Tuning a minibinder against a Holliday junction resolvase

The starting design was an 89-residue minibinder that set its first two helices against a patch of loops and short helices on a Holliday junction resolvase from Sphingobacterium. Every structure and binding outcome here was computed, not measured.

Target sequence: MTHTDLVNIAYRIVLKGFSCGVAYKETMTGATSEIPDVIGFGGWGHSVLIECKVSRSDYKRNALKQHNSPMGKYRFFCVPERLVKIEELPFGWGLIQVSEKGKLLSIYNPFDGYIGAPANLPKEERHPYHATDQSVERNFMYSALRRNFKTKKVG

Starting binder: GRGKSANEMAPFVFGLFKRYAASPLAQELYTPFRQALAKARELEARGEADLSPKERKELEDARAKIYEIAEALVKEHGQEEEFEAFLRQ

In silico complex, binder last:
Amino acid sequence: MTHTDLVNIAYRIVLKGFSCGVAYKETMTGATSEIPDVIGFGGWGHSVLIECKVSRSDYKRNALKQHNSPMGKYRFFCVPERLVKIEELPFGWGLIQVSEKGKLLSIYNPFDGYIGAPANLPKEERHPYHATDQSVERNFMYSALRRNFKTKKVG
Amino acid sequence: GRGKSANEMAPFVFGLFKRYAASPLAQELYTPFRQALAKARELEARGEADLSPKERKELEDARAKIYEIAEALVKEHGQEEEFEAFLRQ
Repeated sequence: MTHTDLVNIAYRIVLKGFSCGVAYKETMTGATSEIPDVIGFGGWGHSVLIECKVSRSDYKRNALKQHNSPMGKYRFFCVPERLVKIEELPFGWGLIQVSEKGKLLSIYNPFDGYIGAPANLPKEERHPYHATDQSVERNFMYSALRRNFKTKKVG
Repeated sequence: GRGKSANEMAPFVFGLFKRYAASPLAQELYTPFRQALAKARELEARGEADLSPKERKELEDARAKIYEIAEALVKEHGQEEEFEAFLRQ
């Protein structure tokens, strides 16, 4: 399973399983220096950021270099089955596991909200959602949409 | 009374992580905390009377690690009095 395979799977999951009406894959805009593997936006004002990891070495490197992202109210790693244990997650991150065939196996959702399946955590152990910069998120969506608008106009 | 179990410590320590999530120290300590908590909860669920001497040592070490993490976060953020009050409960 490749990184691109995971990104495509995560894209479908965010649109169907996380109540996001729109999503973007590996999209660079001027709104931020960050290029999320997947980010989805939903009608309740939520956003879901997903980072895909195909190896433990890449996962461990990313977990040690956590950055303050302005985007992603809910954040998940998406990994092949058994690559990452729940206790290896940084604070404020959930976990999506997929099979080698690209089937969704599980979602661990630590957040105190109803994005995805609710976690089986006691309420006091659930994570708050991340503070985001709504202007950055709005500008990201606008810039990505405008790019497609220009592409259609040219095409 | 007795010292606090992992299950008794967990709500307090998760509260620290919620409050100080942006802190570099909290970000560094969260994974070690989750690993220690998982180990302690596994052993506590079996019943302490049923643990071998080696397993009892592992539980003590995991609980000590949870305690050290709580103490470090508390000291970093000036919450020593709150922690002491919690421990007295």

On the binder's first helix, Pro11, Phe14 and Phe17 rested against the target's Glu124, Glu125 and Phe91, respectively. Binder Lys18 hydrogen-bonded to the target backbone at Glu124 and Arg126 and touched Pro128, while Ala21, in the following binder loop, also met Phe91. On the second helix, Tyr30 lay across the target's Leu89, Pro90 and Phe91 and hydrogen-bonded to its His127. Binder Thr31 met target Glu88, and binder Arg34, Gln35 and Ala38 gathered around target Glu87. Farther along, Arg41 formed a salt bridge with target Glu125. This design was the first baseline, and all substitutions below were in the binder.

1. Phe17 to Gln with Tyr30 to Asn gave a far lower predicted affinity than the baseline. The mutant had no reliable docking position. Both aromatic rings had touched target Phe91, so exchanging them for smaller amides probably stripped away nonpolar contact.

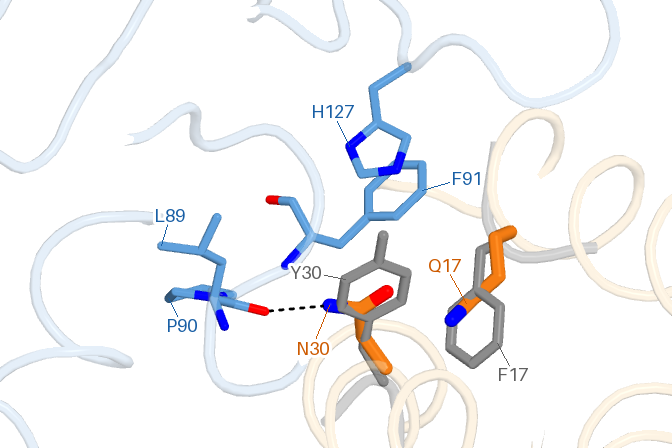
Tyr30 to Asn and Phe17 to Gln, with old side chains in gray, new ones in orange, and target Leu89, Pro90, Phe91 and His127 in blue. Throughout, dashed lines are the polar contacts of just the one model drawn; the text goes by what most predictions agree on, which may be fewer bonds.

2. The Phe14 to Gln, Gln35 to Pro mutant was predicted to be a much weaker binder. Its placement was uncertain. Losing the ring beside target Glu125 may have hurt, as may putting proline, a helix breaker, opposite target Glu87.

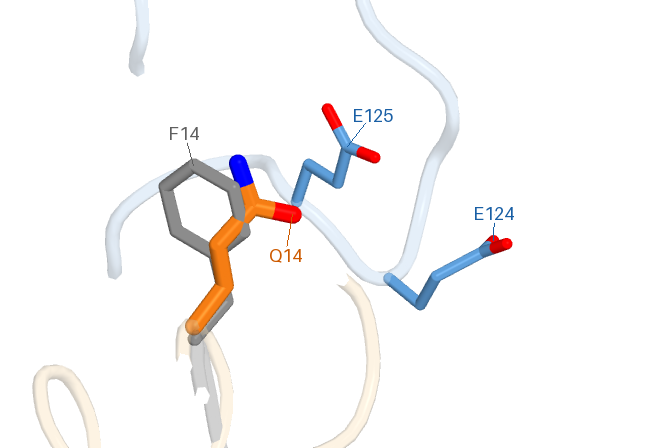
Phe14 to Gln, laid onto the baseline's pose beside target Glu124 and Glu125.

3. For Tyr20 to Phe with Thr31 to Ile, the computed verdict was strongly beneficial. Neither residue at loop position 20 kept steady contact with the target. But where Thr31 had met only target Glu88, Ile31 also reached Leu64, Leu89 and Pro90, although binder Tyr30 lost touch with Leu89. A larger hydrophobic side chain plausibly suited this nonpolar patch, but neither substitution was tested alone. Both entered the new baseline.

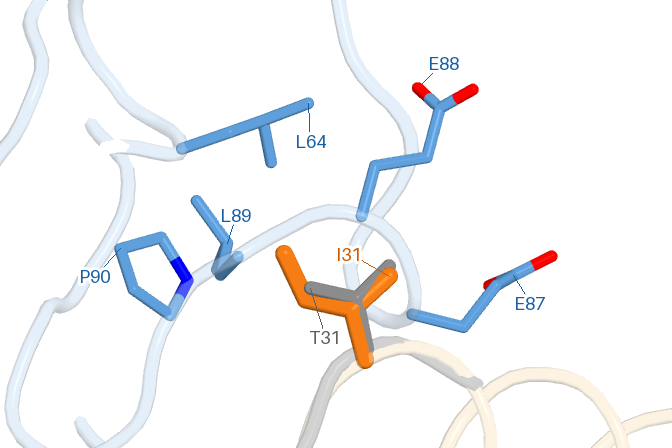
Thr31 to Ile among target Leu64, Glu88, Leu89 and Pro90.

4. Following Lys18 to Tyr and Tyr30 to His, modelled binding was severely impaired. No dependable pose emerged. The original side chains had hydrogen-bonded to the target's Glu124 backbone and His127, respectively, so two anchors may have been disturbed together.

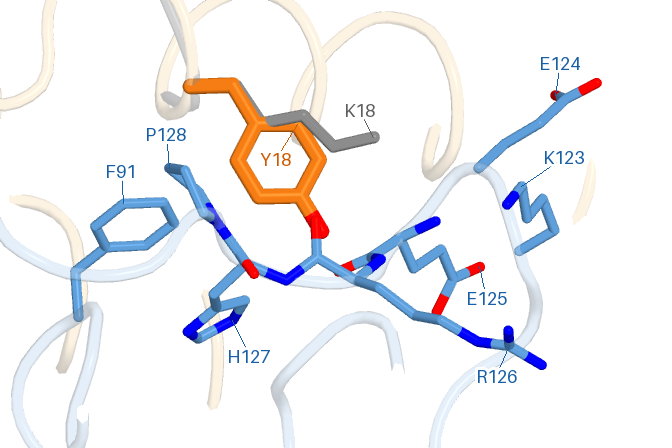
Lys18 to Tyr, overlaid on the baseline's pose near target Phe91 and Lys123 through Pro128.

5. Set against the baseline, Phe14 to Tyr with Arg41 to Gln was expected to bind far more weakly. Tyr14 still leaned on target Glu125, but neutral Gln41 hardly reached it. The lost salt bridge was a likely cause, though the added hydroxyl could also have contributed.

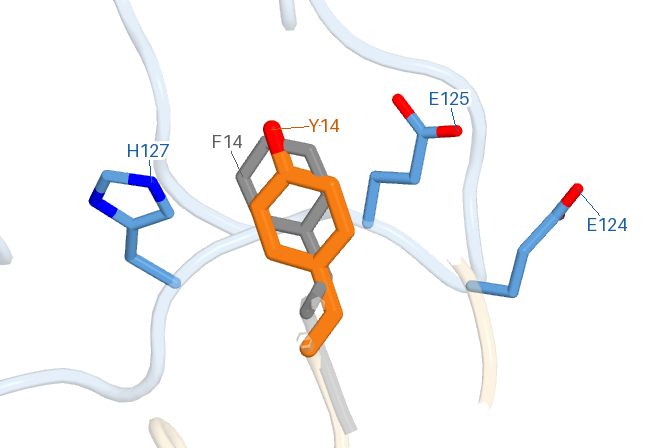
Phe14 to Tyr beside target Glu124, Glu125 and His127.

6. With Phe14 to Leu and Gln27 to Phe, predicted affinity was lower. Leu14 stayed against target Glu125. On the binder's second helix, Gln27 had touched target Gln66, and Phe27 added Leu64 and Lys65. The backbone of binder Ala22 also gained a hydrogen bond to Gln66. These extra contacts did not explain the decline.

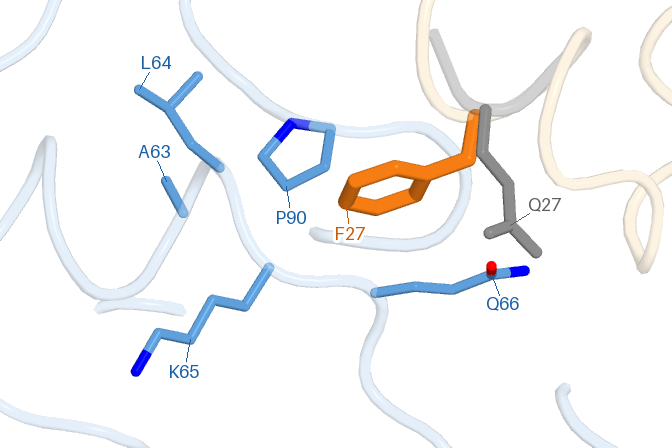
Gln27 to Phe near target Leu64, Lys65 and Gln66.

7. Phe14 to Ser with Arg34 to Lys made a much weaker binder in the prediction. The mutant could not be placed with confidence. Serine removed most of the bulk facing target Glu125, seemingly a harsher change than lysine, which preserved the positive charge that had faced target Glu87.

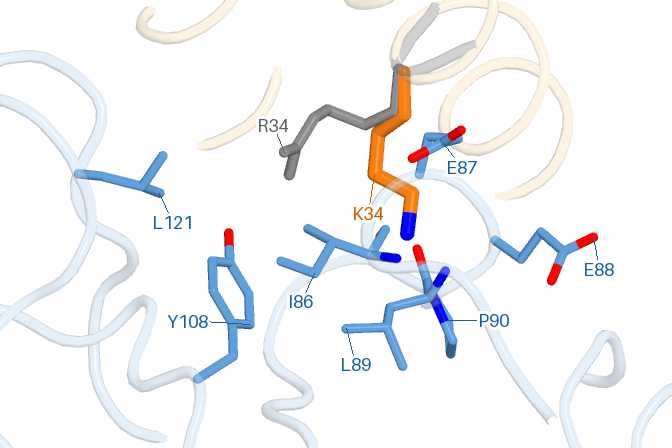
Arg34 to Lys, superimposed on the baseline's pose near target Glu87, Tyr108 and Leu121.

8. Lys18 to His with Arg41 to Lys was computed to be highly detrimental. His18 traded the hydrogen bond to the target's Glu124 backbone for one to its Arg126 backbone, and touched Phe91, Glu125 and Pro128. Binder Gln27 shifted from target Gln66 to His67. Lys41 only grazed target Glu125, suggesting that the salt bridge needed arginine's reach as well as its charge.

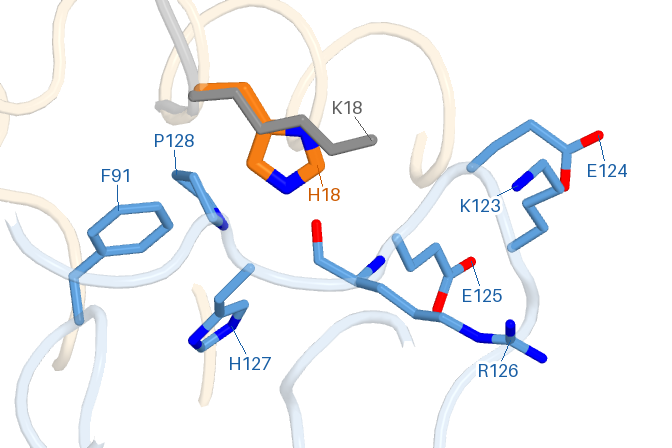
Lys18 to His among target Phe91, Glu124, Glu125, Arg126 and Pro128.

9. After Phe14 to Ile and Arg34 to Lys, the complex showed greatly impaired predicted binding. The new residues kept their respective target partners, Glu125 and Glu87, and binder Gln27 again moved from target Gln66 to His67. The contacts offered no clear reason for so large a drop.

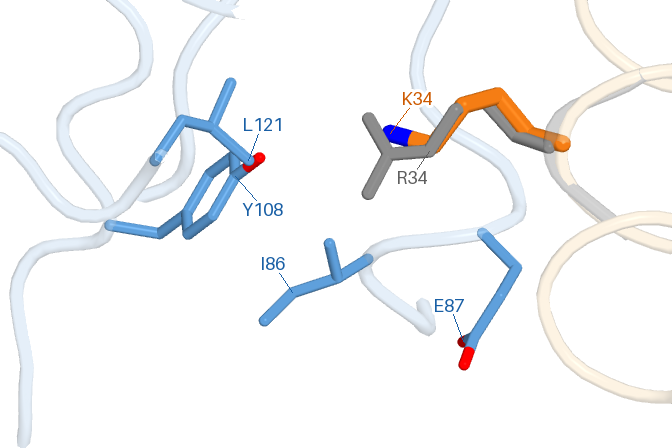
Arg34 to Lys beside target Ile86, Glu87, Tyr108 and Leu121.

10. Compared with the baseline, Tyr30 to Asn with Ala38 to Arg was predicted to bind far less tightly. Its binding position was unresolved. Arginine might have suited nearby target Glu87, but asparagine lacked the ring that had covered target Pro90, Phe91 and His127. Asn30 had also appeared in the first mutant, making it the likelier culprit.

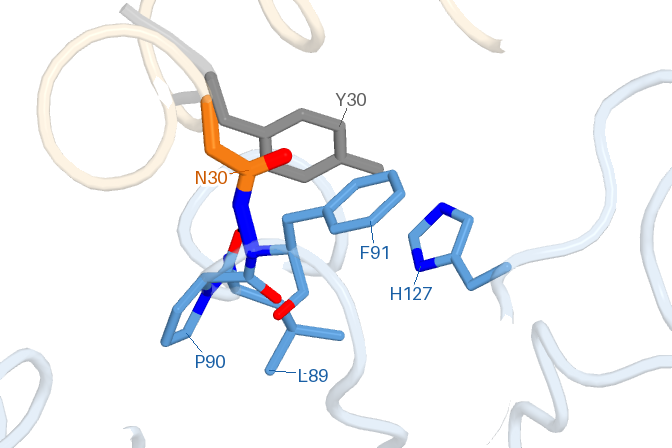
Tyr30 to Asn near target Leu89, Pro90, Phe91 and His127.

11. The computed affinity of the Phe14 to Ser, Arg41 to His mutant was far below the baseline's. There was no trustworthy pose to inspect. Both original residues had engaged target Glu125, so the binder probably lost packing and charge pairing at the same spot.

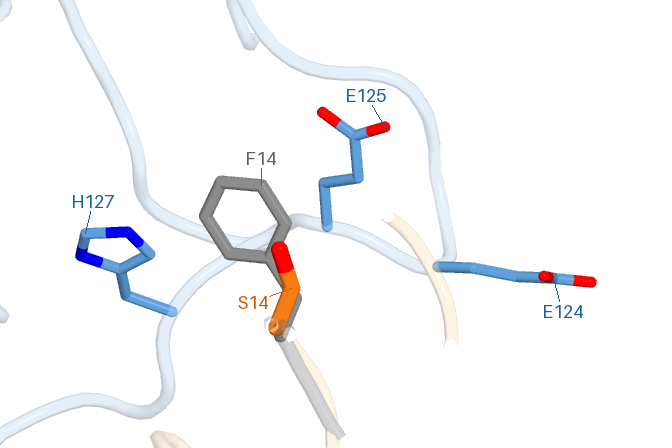
Phe14 to Ser, laid onto the baseline's pose near target Glu124, Glu125 and His127.

12. Phe14 to Lys with Ile31 to Val was modelled as a much weaker binder. It did not dock convincingly. A positive charge near target Glu125 might look attractive, but it came at the cost of an aromatic ring, while valine shortened the side chain facing target Leu64, Leu89 and Pro90. Either could have been responsible.

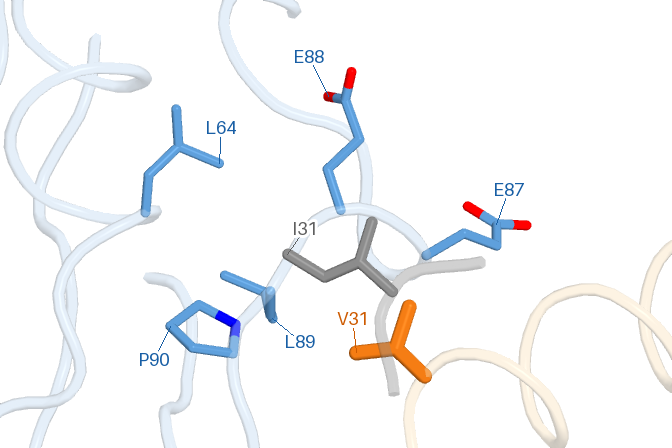
Ile31 to Val among target Leu64, Glu88, Leu89 and Pro90.

13. For Ala21 to Pro with Tyr30 to Thr, the predicted effect was strongly detrimental. Pro21 left target Phe91 and merely brushed His67. Thr30 kept target Pro90 and Phe91 and hydrogen-bonded to the latter's backbone, but lost His127. Elsewhere, binder Phe14 gained target Phe91, binder Ile31 lost target Leu89, and binder Gln27 exchanged target Gln66 for His67 and a hydrogen bond to Asn68. The new contacts apparently could not replace the old.

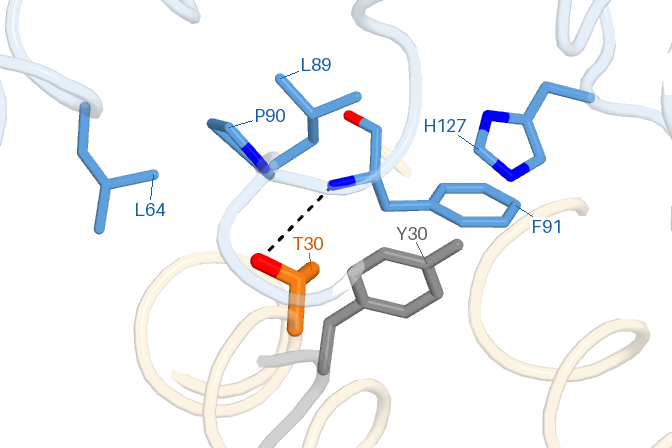
Tyr30 to Thr near target Pro90, Phe91 and His127.

14. Following Gly1 to Ser and Ala38 to Lys, predicted binding improved. Position 1, at the binder's tip, had no lasting target contact either way. Lys38 sat against target Glu87, as alanine had. Attraction between opposite charges was a plausible explanation, although no salt bridge appeared and the substitutions were not separated. Both were carried into the baseline.

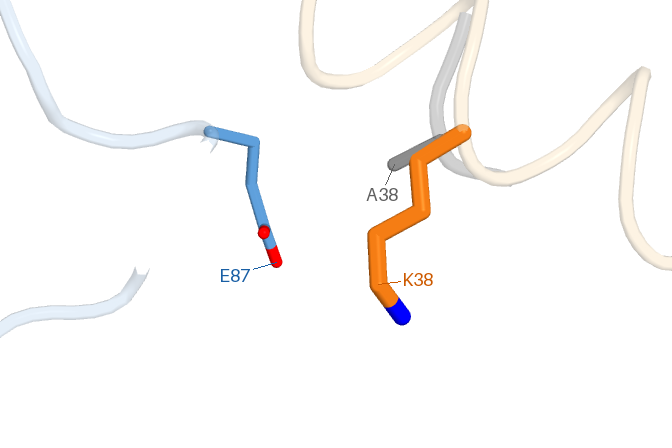
Ala38 to Lys beside target Glu87.

15. Against this baseline, Phe14 to Tyr with Lys18 to Arg was expected to bind more weakly. Tyr14 kept target Glu125, while Arg18 retained the hydrogen bond to the target's Glu124 backbone and added Pro128. Binder Tyr30 regained target Leu89. However, binder Pro11 lost target Glu124, and binder Arg34 lost a hydrogen bond that the baseline made to target Tyr108. Those losses may have outweighed the gains.

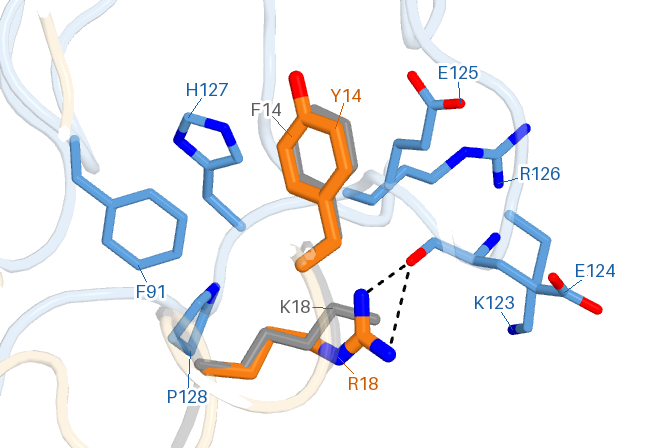
Lys18 to Arg and Phe14 to Tyr near target Phe91, Glu124, Glu125 and Pro128.

16. With Lys18 to Glu and Ile31 to Lys, modelled affinity fell far below the baseline's. No reliable arrangement was found. Glu18 could not normally donate lysine's hydrogen bond and may have been repelled by target Glu124 and Glu125, while Lys31 would have brought a charge to the target's nonpolar Leu89 and Pro90.

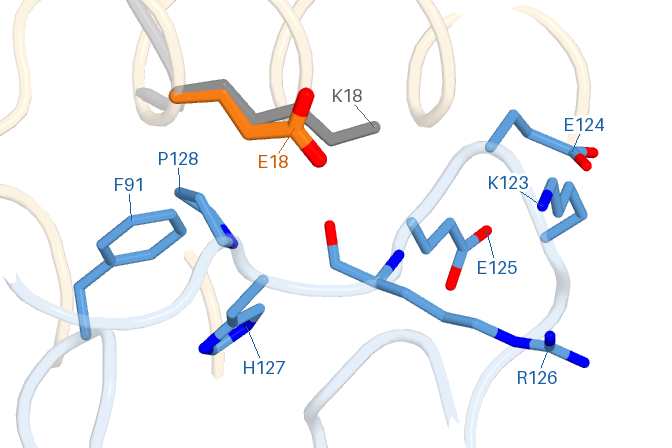
Lys18 to Glu, overlaid on the baseline's pose near target Phe91 and Lys123 through Pro128.

The best design was mutant 14, which carried Gly1 to Ser, Tyr20 to Phe, Thr31 to Ile and Ala38 to Lys. Its interface was confidently modelled, and its predicted binding was far better than the starting design's.

Final binder: SRGKSANEMAPFVFGLFKRFAASPLAQELYIPFRQALKKARELEARGEADLSPKERKELEDARAKIYEIAEALVKEHGQEEEFEAFLRQ

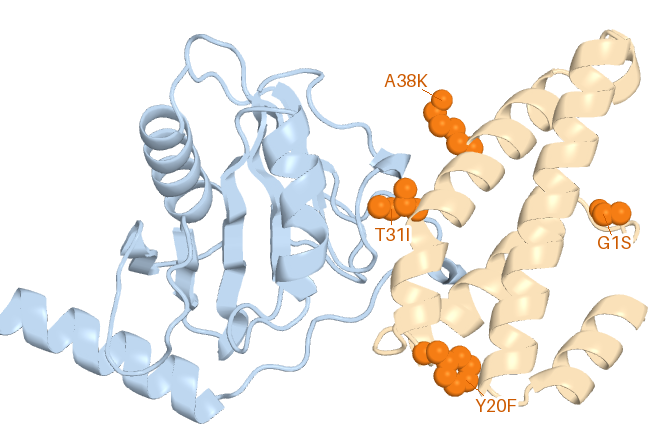
The final complex, with the target in pale blue, the binder in pale orange, and side chains that differ from the start as orange spheres.

For this target, the predictions favored a hydrophobic center flanked by positive charge, though paired substitutions made each position's role an inference. At the center, the binder's Phe17, Ala21, Tyr30 and Ile31 covered the target stretch from Leu89 to Phe91. Position 30 appeared to need a ring that could also hydrogen-bond to target His127, and position 31 a sizeable nonpolar side chain. Around them, the favored binder placed Arg34 and Lys38 by target Glu87, Lys18 at the target's Glu124 backbone, and both Phe14 and the long, charged Arg41 against target Glu125. The predictions argued against replacing Phe14, even with tyrosine or another hydrophobic residue, shrinking Tyr30, shortening Arg41, adding prolines at the interface, or putting an acid at binder position 18 alongside a charge at 31.